The starting design was an 82-residue minibinder that laid two helices against bacterial 2-methylisocitrate lyase, mainly over the enzyme's N-terminal helix and a neighbouring loop.

Target sequence: MNPRTAKLRALLAAGGPGIVPGATDCFTAKLIEQAGFPAVYVTGGGTANTYLGGPDIGLITLNELASQVERISDAVSVPVIADCDTGFGGVANVKRTIKLYERIGAAGLHIEDQVFPKRCGHFEGKSVAPVEEMLYRLQAALDARTDPNFVIIARTDARGPEGLESALARAHAYREIGADMVFVEAPNSLEELQRISKEFKGTPLVANMIERSRTPLVPEKELLAMGFNVILYANAALYLGSFAIRQGLEVLRKEGTTESMLDRMTSFQERQKLVGLEKLDAAERDLVARVDARRKK

Starting binder sequence: SEMDDVPPEPGETDAERFARYKRIVEARKAAYRQVFKNFKAENEGDPDANANFVEILEEVKEHAGSSGKKATQDVIDEVRAM

This is the structural model for those sequences.
């Protein structure tokens, strides 16, 4: 069984994990782990952007997103928290999604109350399903879970289209039906974050910090003190990496070489260390030695 | 420092804060025990299950504030005594 579900639960019980950066590939997930973060997030939007080169409008399939979750879960040892959108259909689809995510090594996921299928064309005017439909999704998720340590997070996107009071009412209903954590997306101020904190005292909470969004960037220490256990930075690595890549490619195009950029690049040695070449070599040597020892008897 | 993950609330005395800290530690311990129970059930028949769970808690302890560290160590000691 996946020990990382127990590890995530233990981190939650300790009041953390705190900041959980989003990864869009295994190399980034390894960088997050190397930096000392106790968990990694797999973003649905970021996966659509990097896997397809397209906008986050429902184009990514369950299999594509689950493949990313599986590969990242294999690449790191820390717990992985993953986006599963709306669960990709009706009750039967949600059950299938939960069983798949559990099998491929996720420690937890969030499922959201947006309308399925998602609206095409742009993110403005997001629409949420009726509360009852989300409760059906959540009950299906809870019924499908086989490891009681697997974490199911109920996300509401109602703050934008229906206002904070609707989002809070939805989140209470989702917690009441049995969601392990509550995630109110896109609060518009520190005061709204404080309101969520007060409303859900004693309930594990998720906050999502998105650079240059309507939600203010609140430091980790303050969010932890408010009771936000999981603090997603879904886009930070993507934004930081793409900025550096764009600058570097501009230099390469203009100068015809990367020589002036060497101090701003990861080295070959750093890359090989990150992907664990020496560990694999050591494991092979140990295996060979054990076989050789047995045959000399 | 002590109680670094249990900051004082408005109007709260030192005695009240320490009482709240103790309740938080006990709640964290109870949560760890439930996680352990589920872990044991998912690893039925594994002679290393207790040791494996202790390793999980040792890793978690490194990321925890003072109340979390206290609760984690107490449960580590409980599991080792089994």

On binder helix 1, R28, Y32, V35 and F39 followed the target's alanine-rich helix from A14 back to P3, while N38 and E42 met the target loop spanning D147 to N149. On binder helix 2, I56, E59, V60 and H63 covered target A6, K7, A10, L11 and P38. All structures and binding changes described here were computed, and none was checked by experiment. Each trial mutated the best design so far, called the reference.

In trial 1, V35W made the binder much less likely to bind, by the model. Binder V35, in helix 1, had packed against target A6 and R9, with a backbone hydrogen bond to target N149. The variant could not be placed reliably on the target, suggesting that an indole ring was too bulky for this central site.

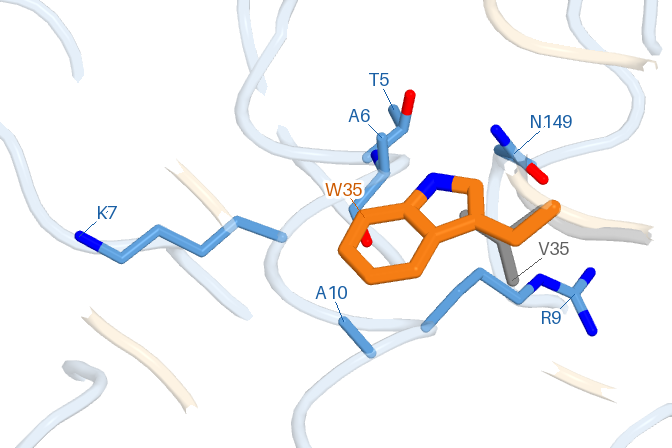
V35W overlaid on the earlier design's pose near target A6, R9, A10 and N149, with the old side chain gray, the new one orange and target residues blue. Only one of the repeated predictions is pictured each time, with dashes for its possible hydrogen bonds; the text goes by what most predictions agree on, which may be fewer bonds.

Trial 2, R28Y, was predicted to diminish binding sharply. The arginine in helix 1 had rested on target A13 and A14 and hydrogen-bonded to the A13 backbone. Tyrosine kept the packing, and binder Y32 gained contact with A14, but the hydrogen bond disappeared. Arginine's long, flexible hydrogen-bond donor probably suited the exposed carbonyl at the end of the target helix better than a rigid ring did.

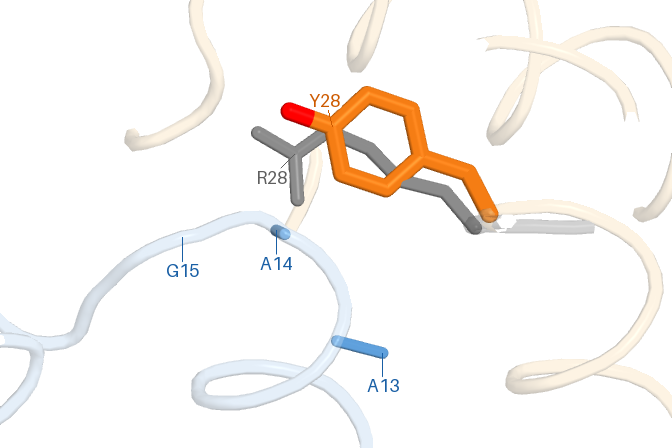
R28Y beside target A13, A14 and G15.

With V35A in trial 3, predicted affinity fell steeply. As with tryptophan, no dependable binding pose emerged. Alanine lacks the two methyl groups with which valine could fill the space against target A6 and R9, so this position appeared intolerant of lost volume as well as added bulk.

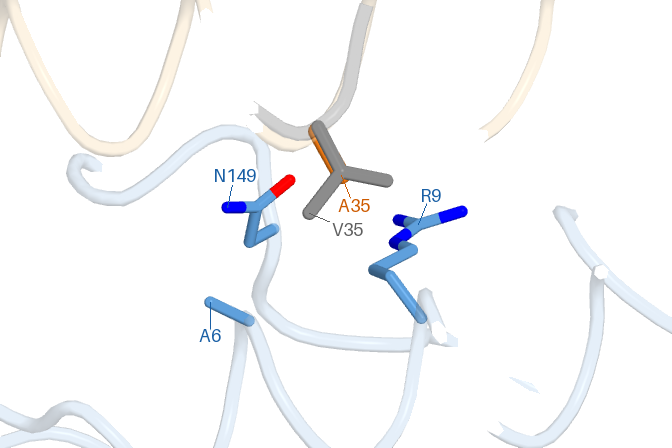
V35A with target A6, R9 and N149.

Predicted affinity was lower for L57M in trial 4. Leucine and methionine at this helix 2 position both only grazed target A10, so the contacts did not account for the decline.

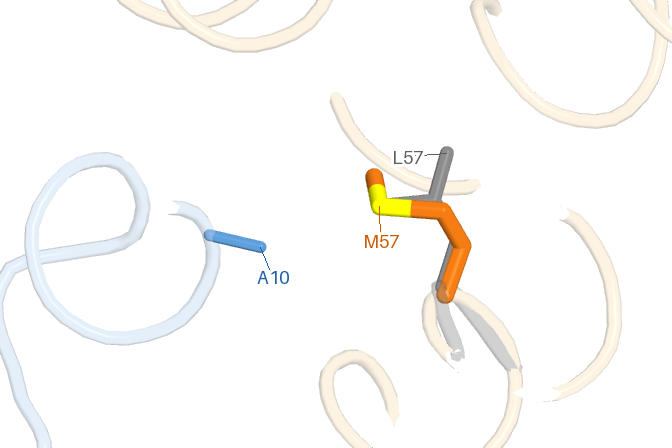
L57M near target A10.

Trial 5, E9R, left predicted affinity essentially unchanged. The mutation replaced a salt bridge between a binder loop and target K201 with a pairing of positive charges. That even a charge reversal was tolerated suggested that this outlying ion pair contributed little, as is common for solvent-exposed salt bridges.

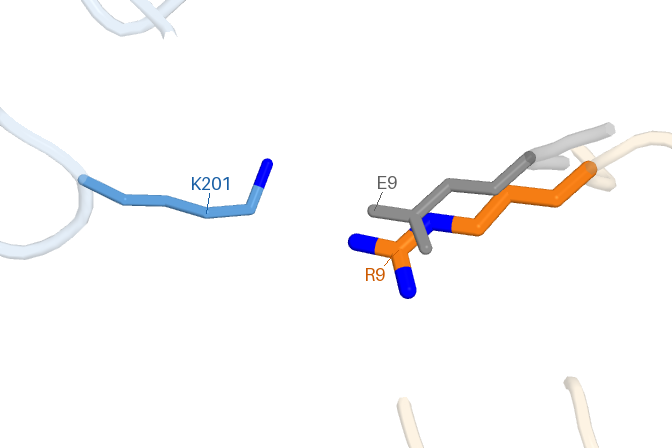
E9R and target K201.

In trial 6, F53L was predicted to destabilize the complex severely. The phenylalanine in helix 2 had only brushed target A6, and leucine made no persistent contact with the target. Elsewhere, binder A31 gained packing on target A13, while binder V35 lost its backbone hydrogen bond to target N149. The ring may therefore have served indirectly, holding the binder's helices in register.

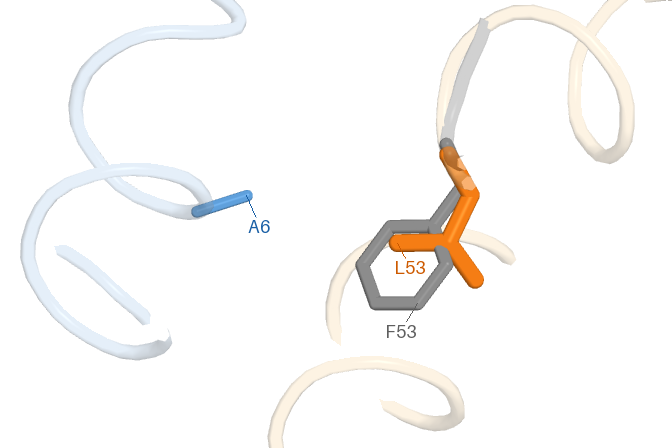
F53L near target A6.

N38W, in trial 7, gave a far lower predicted affinity. Asparagine in helix 1 had packed on target P148 and N149 and hydrogen-bonded to the latter. Tryptophan retained the packing without that bond, and new contacts from binder R28 and Y32 to target A14 did not compensate. The target loop seemed to favor a small polar partner over a larger nonpolar surface.

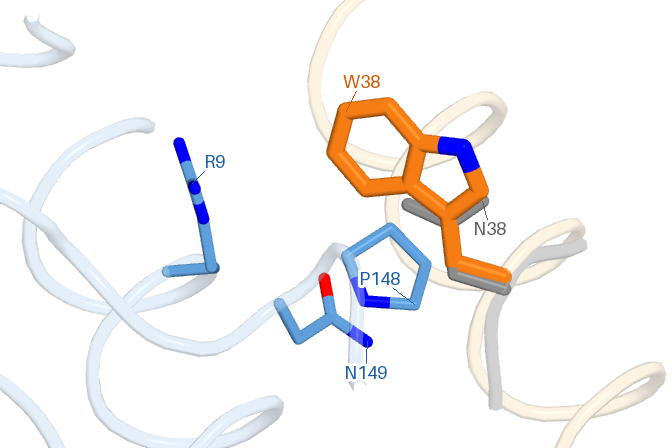
N38W among target R9, P148 and N149.

Trial 8 introduced A64M, which the model found far less likely to bind. Alanine, in the loop after helix 2, had lain at the very edge of contact with target A14. Methionine packed against A14, and binder R28 gained a hydrogen bond to that residue's backbone. These gains left the loss unexplained, although the longer side chain may have crowded the site.

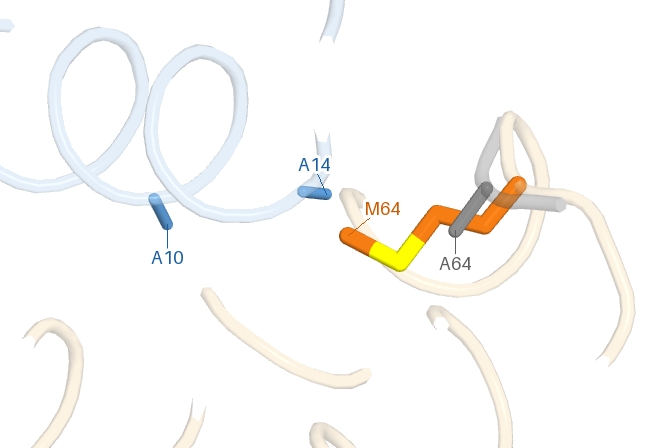
A64M next to target A10 and A14.

For P8K in trial 9, predicted affinity held about steady. Neither proline nor lysine at this binder loop position maintained contact with the target, consistent with the lack of effect.

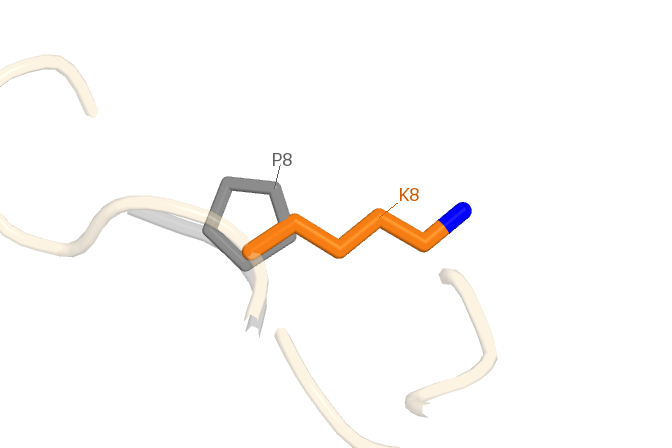
P8K, with no target residue close enough to be drawn.

Trial 10, V35N, was predicted to diminish binding greatly. This variant also lacked a credible pose. Asparagine is close to valine in size, but would put a polar amide against the methyl of target A6 and the aliphatic stem of target R9. Together, the substitutions at binder position 35 pointed to a need for both valine's size and its nonpolar character.

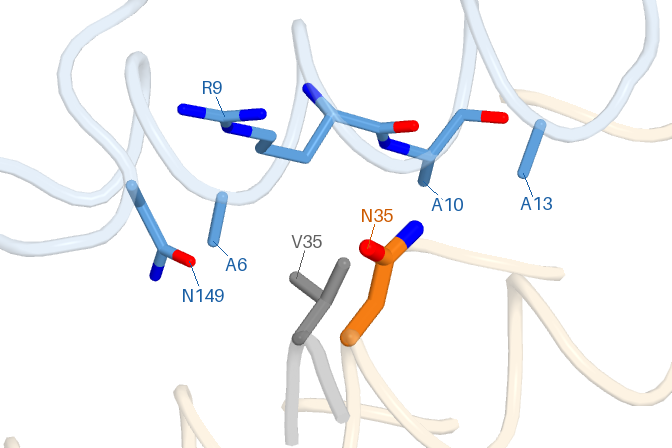
V35N with target A6, R9, A10, A13 and N149.

Predicted affinity dropped markedly with E59A in trial 11. The glutamate in helix 2 had both packed along target K7 and formed a salt bridge with it, whereas alanine scarcely reached the lysine. Unlike the pair at binder E9, this one adjoined the main packed surface, which may explain its greater weight, though the effects of charge and packing were not separated.

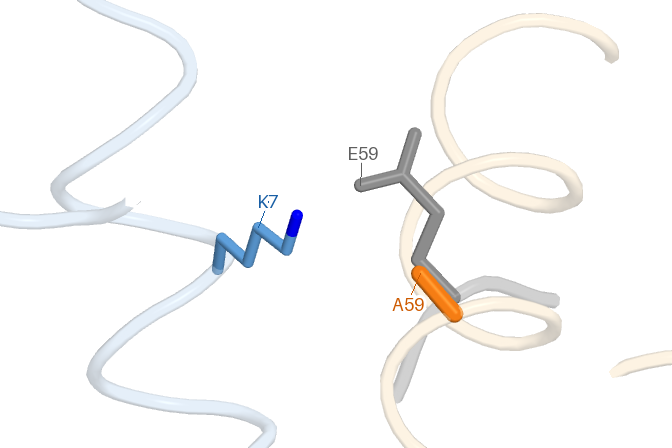
E59A opposite target K7.

In trial 12, E42M was predicted to boost binding. The glutamate in helix 1 had packed on target M1, D147 and P148, bringing its negative charge close to that of D147. Methionine kept those partners and also reached target T146. The gain plausibly came from removing the repulsion while keeping a long side chain suited to the nonpolar M1 and P148. This variant became the reference, the first to displace the starting design.

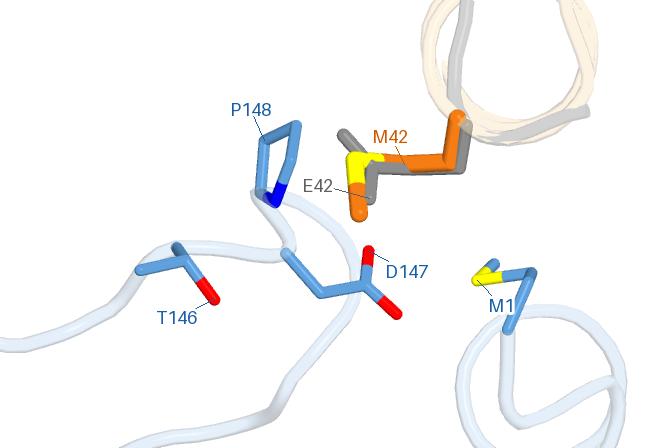
E42M against target M1, T146, D147 and P148.

Trial 13 added E44P to the new reference, with no appreciable change in predicted affinity. This binder loop position had no lasting contact with the target as either glutamate or proline, and the mutation was not kept.

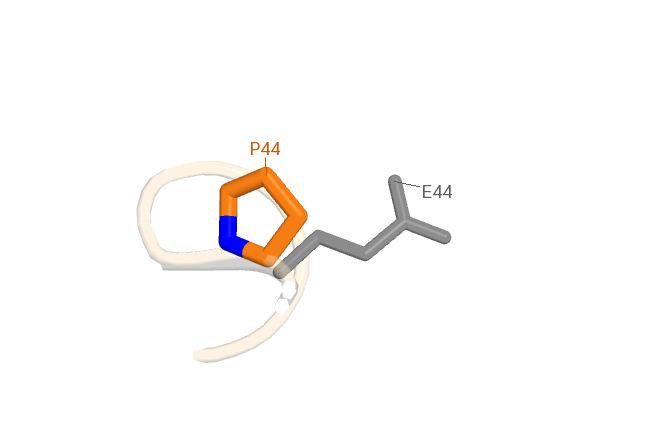
E44P, with no target residue near enough to be shown.

With Y32L in trial 14, predicted affinity rose above that of the E42M reference. Leucine in helix 1 packed on target A10 and A13, as tyrosine had, while binder H63 lost its contact with target L11. The contacts offered no clear explanation, but a compact aliphatic side chain may have fitted the alanine methyl groups more closely than a phenol ring. The mutation was retained.

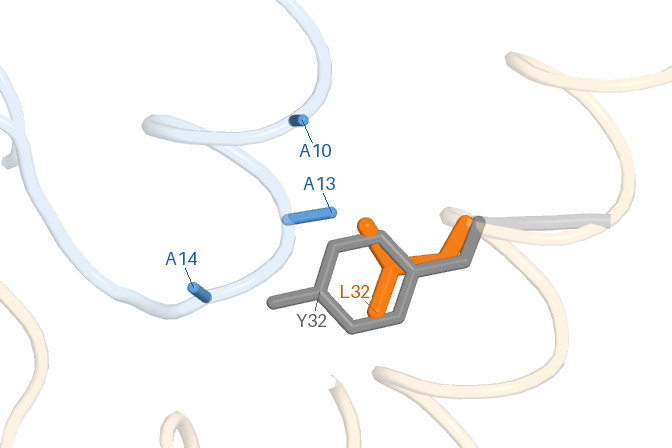
Y32L facing target A10, A13 and A14.

The best design overall was Y32L/E42M, with a confidently modelled interface and a much higher predicted affinity than the starting design.

Final binder sequence: SEMDDVPPEPGETDAERFARYKRIVEARKAALRQVFKNFKAMNEGDPDANANFVEILEEVKEHAGSSGKKATQDVIDEVRAM

Its model preserved the central contacts and added packing of binder P7, A31 and N43 on target A225, A13 and M1, respectively. The contact between binder M42 and target T146 and the salt bridge from binder E9 were no longer seen.

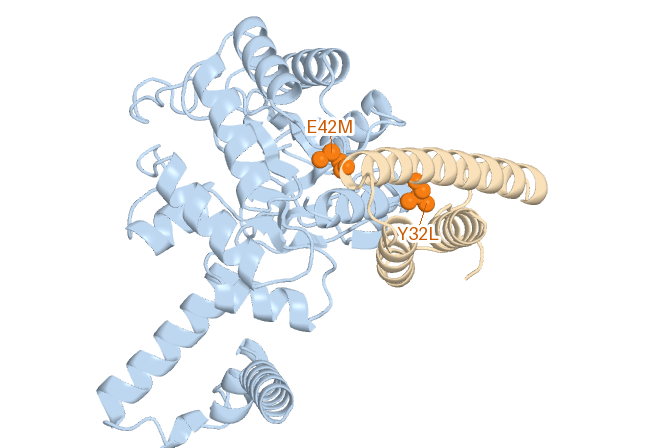
The whole final complex, with the target pale blue, the binder pale orange and the side chains changed by Y32L/E42M as orange spheres.

Overall, the predictions favored closely fitted nonpolar side chains against the target's N-terminal helix: valine at binder position 35 over target A6 and R9, and leucine at position 32 over target A10 and A13. Around that patch they favored specific polar partners, namely binder R28 for the target A13 backbone, binder N38 for target N149 and binder E59 for target K7. Binder position 42 did better with uncharged methionine beside target D147, and binder F53, L57 and A64 were best left alone despite their marginal contacts. Binder loop positions 8, 9 and 44 tolerated the changes tried. The predictions argued against altering the size or polarity of binder V35, exchanging hydrogen-bonding side chains for aromatic bulk, enlarging binder A64 and placing a negative charge next to target D147.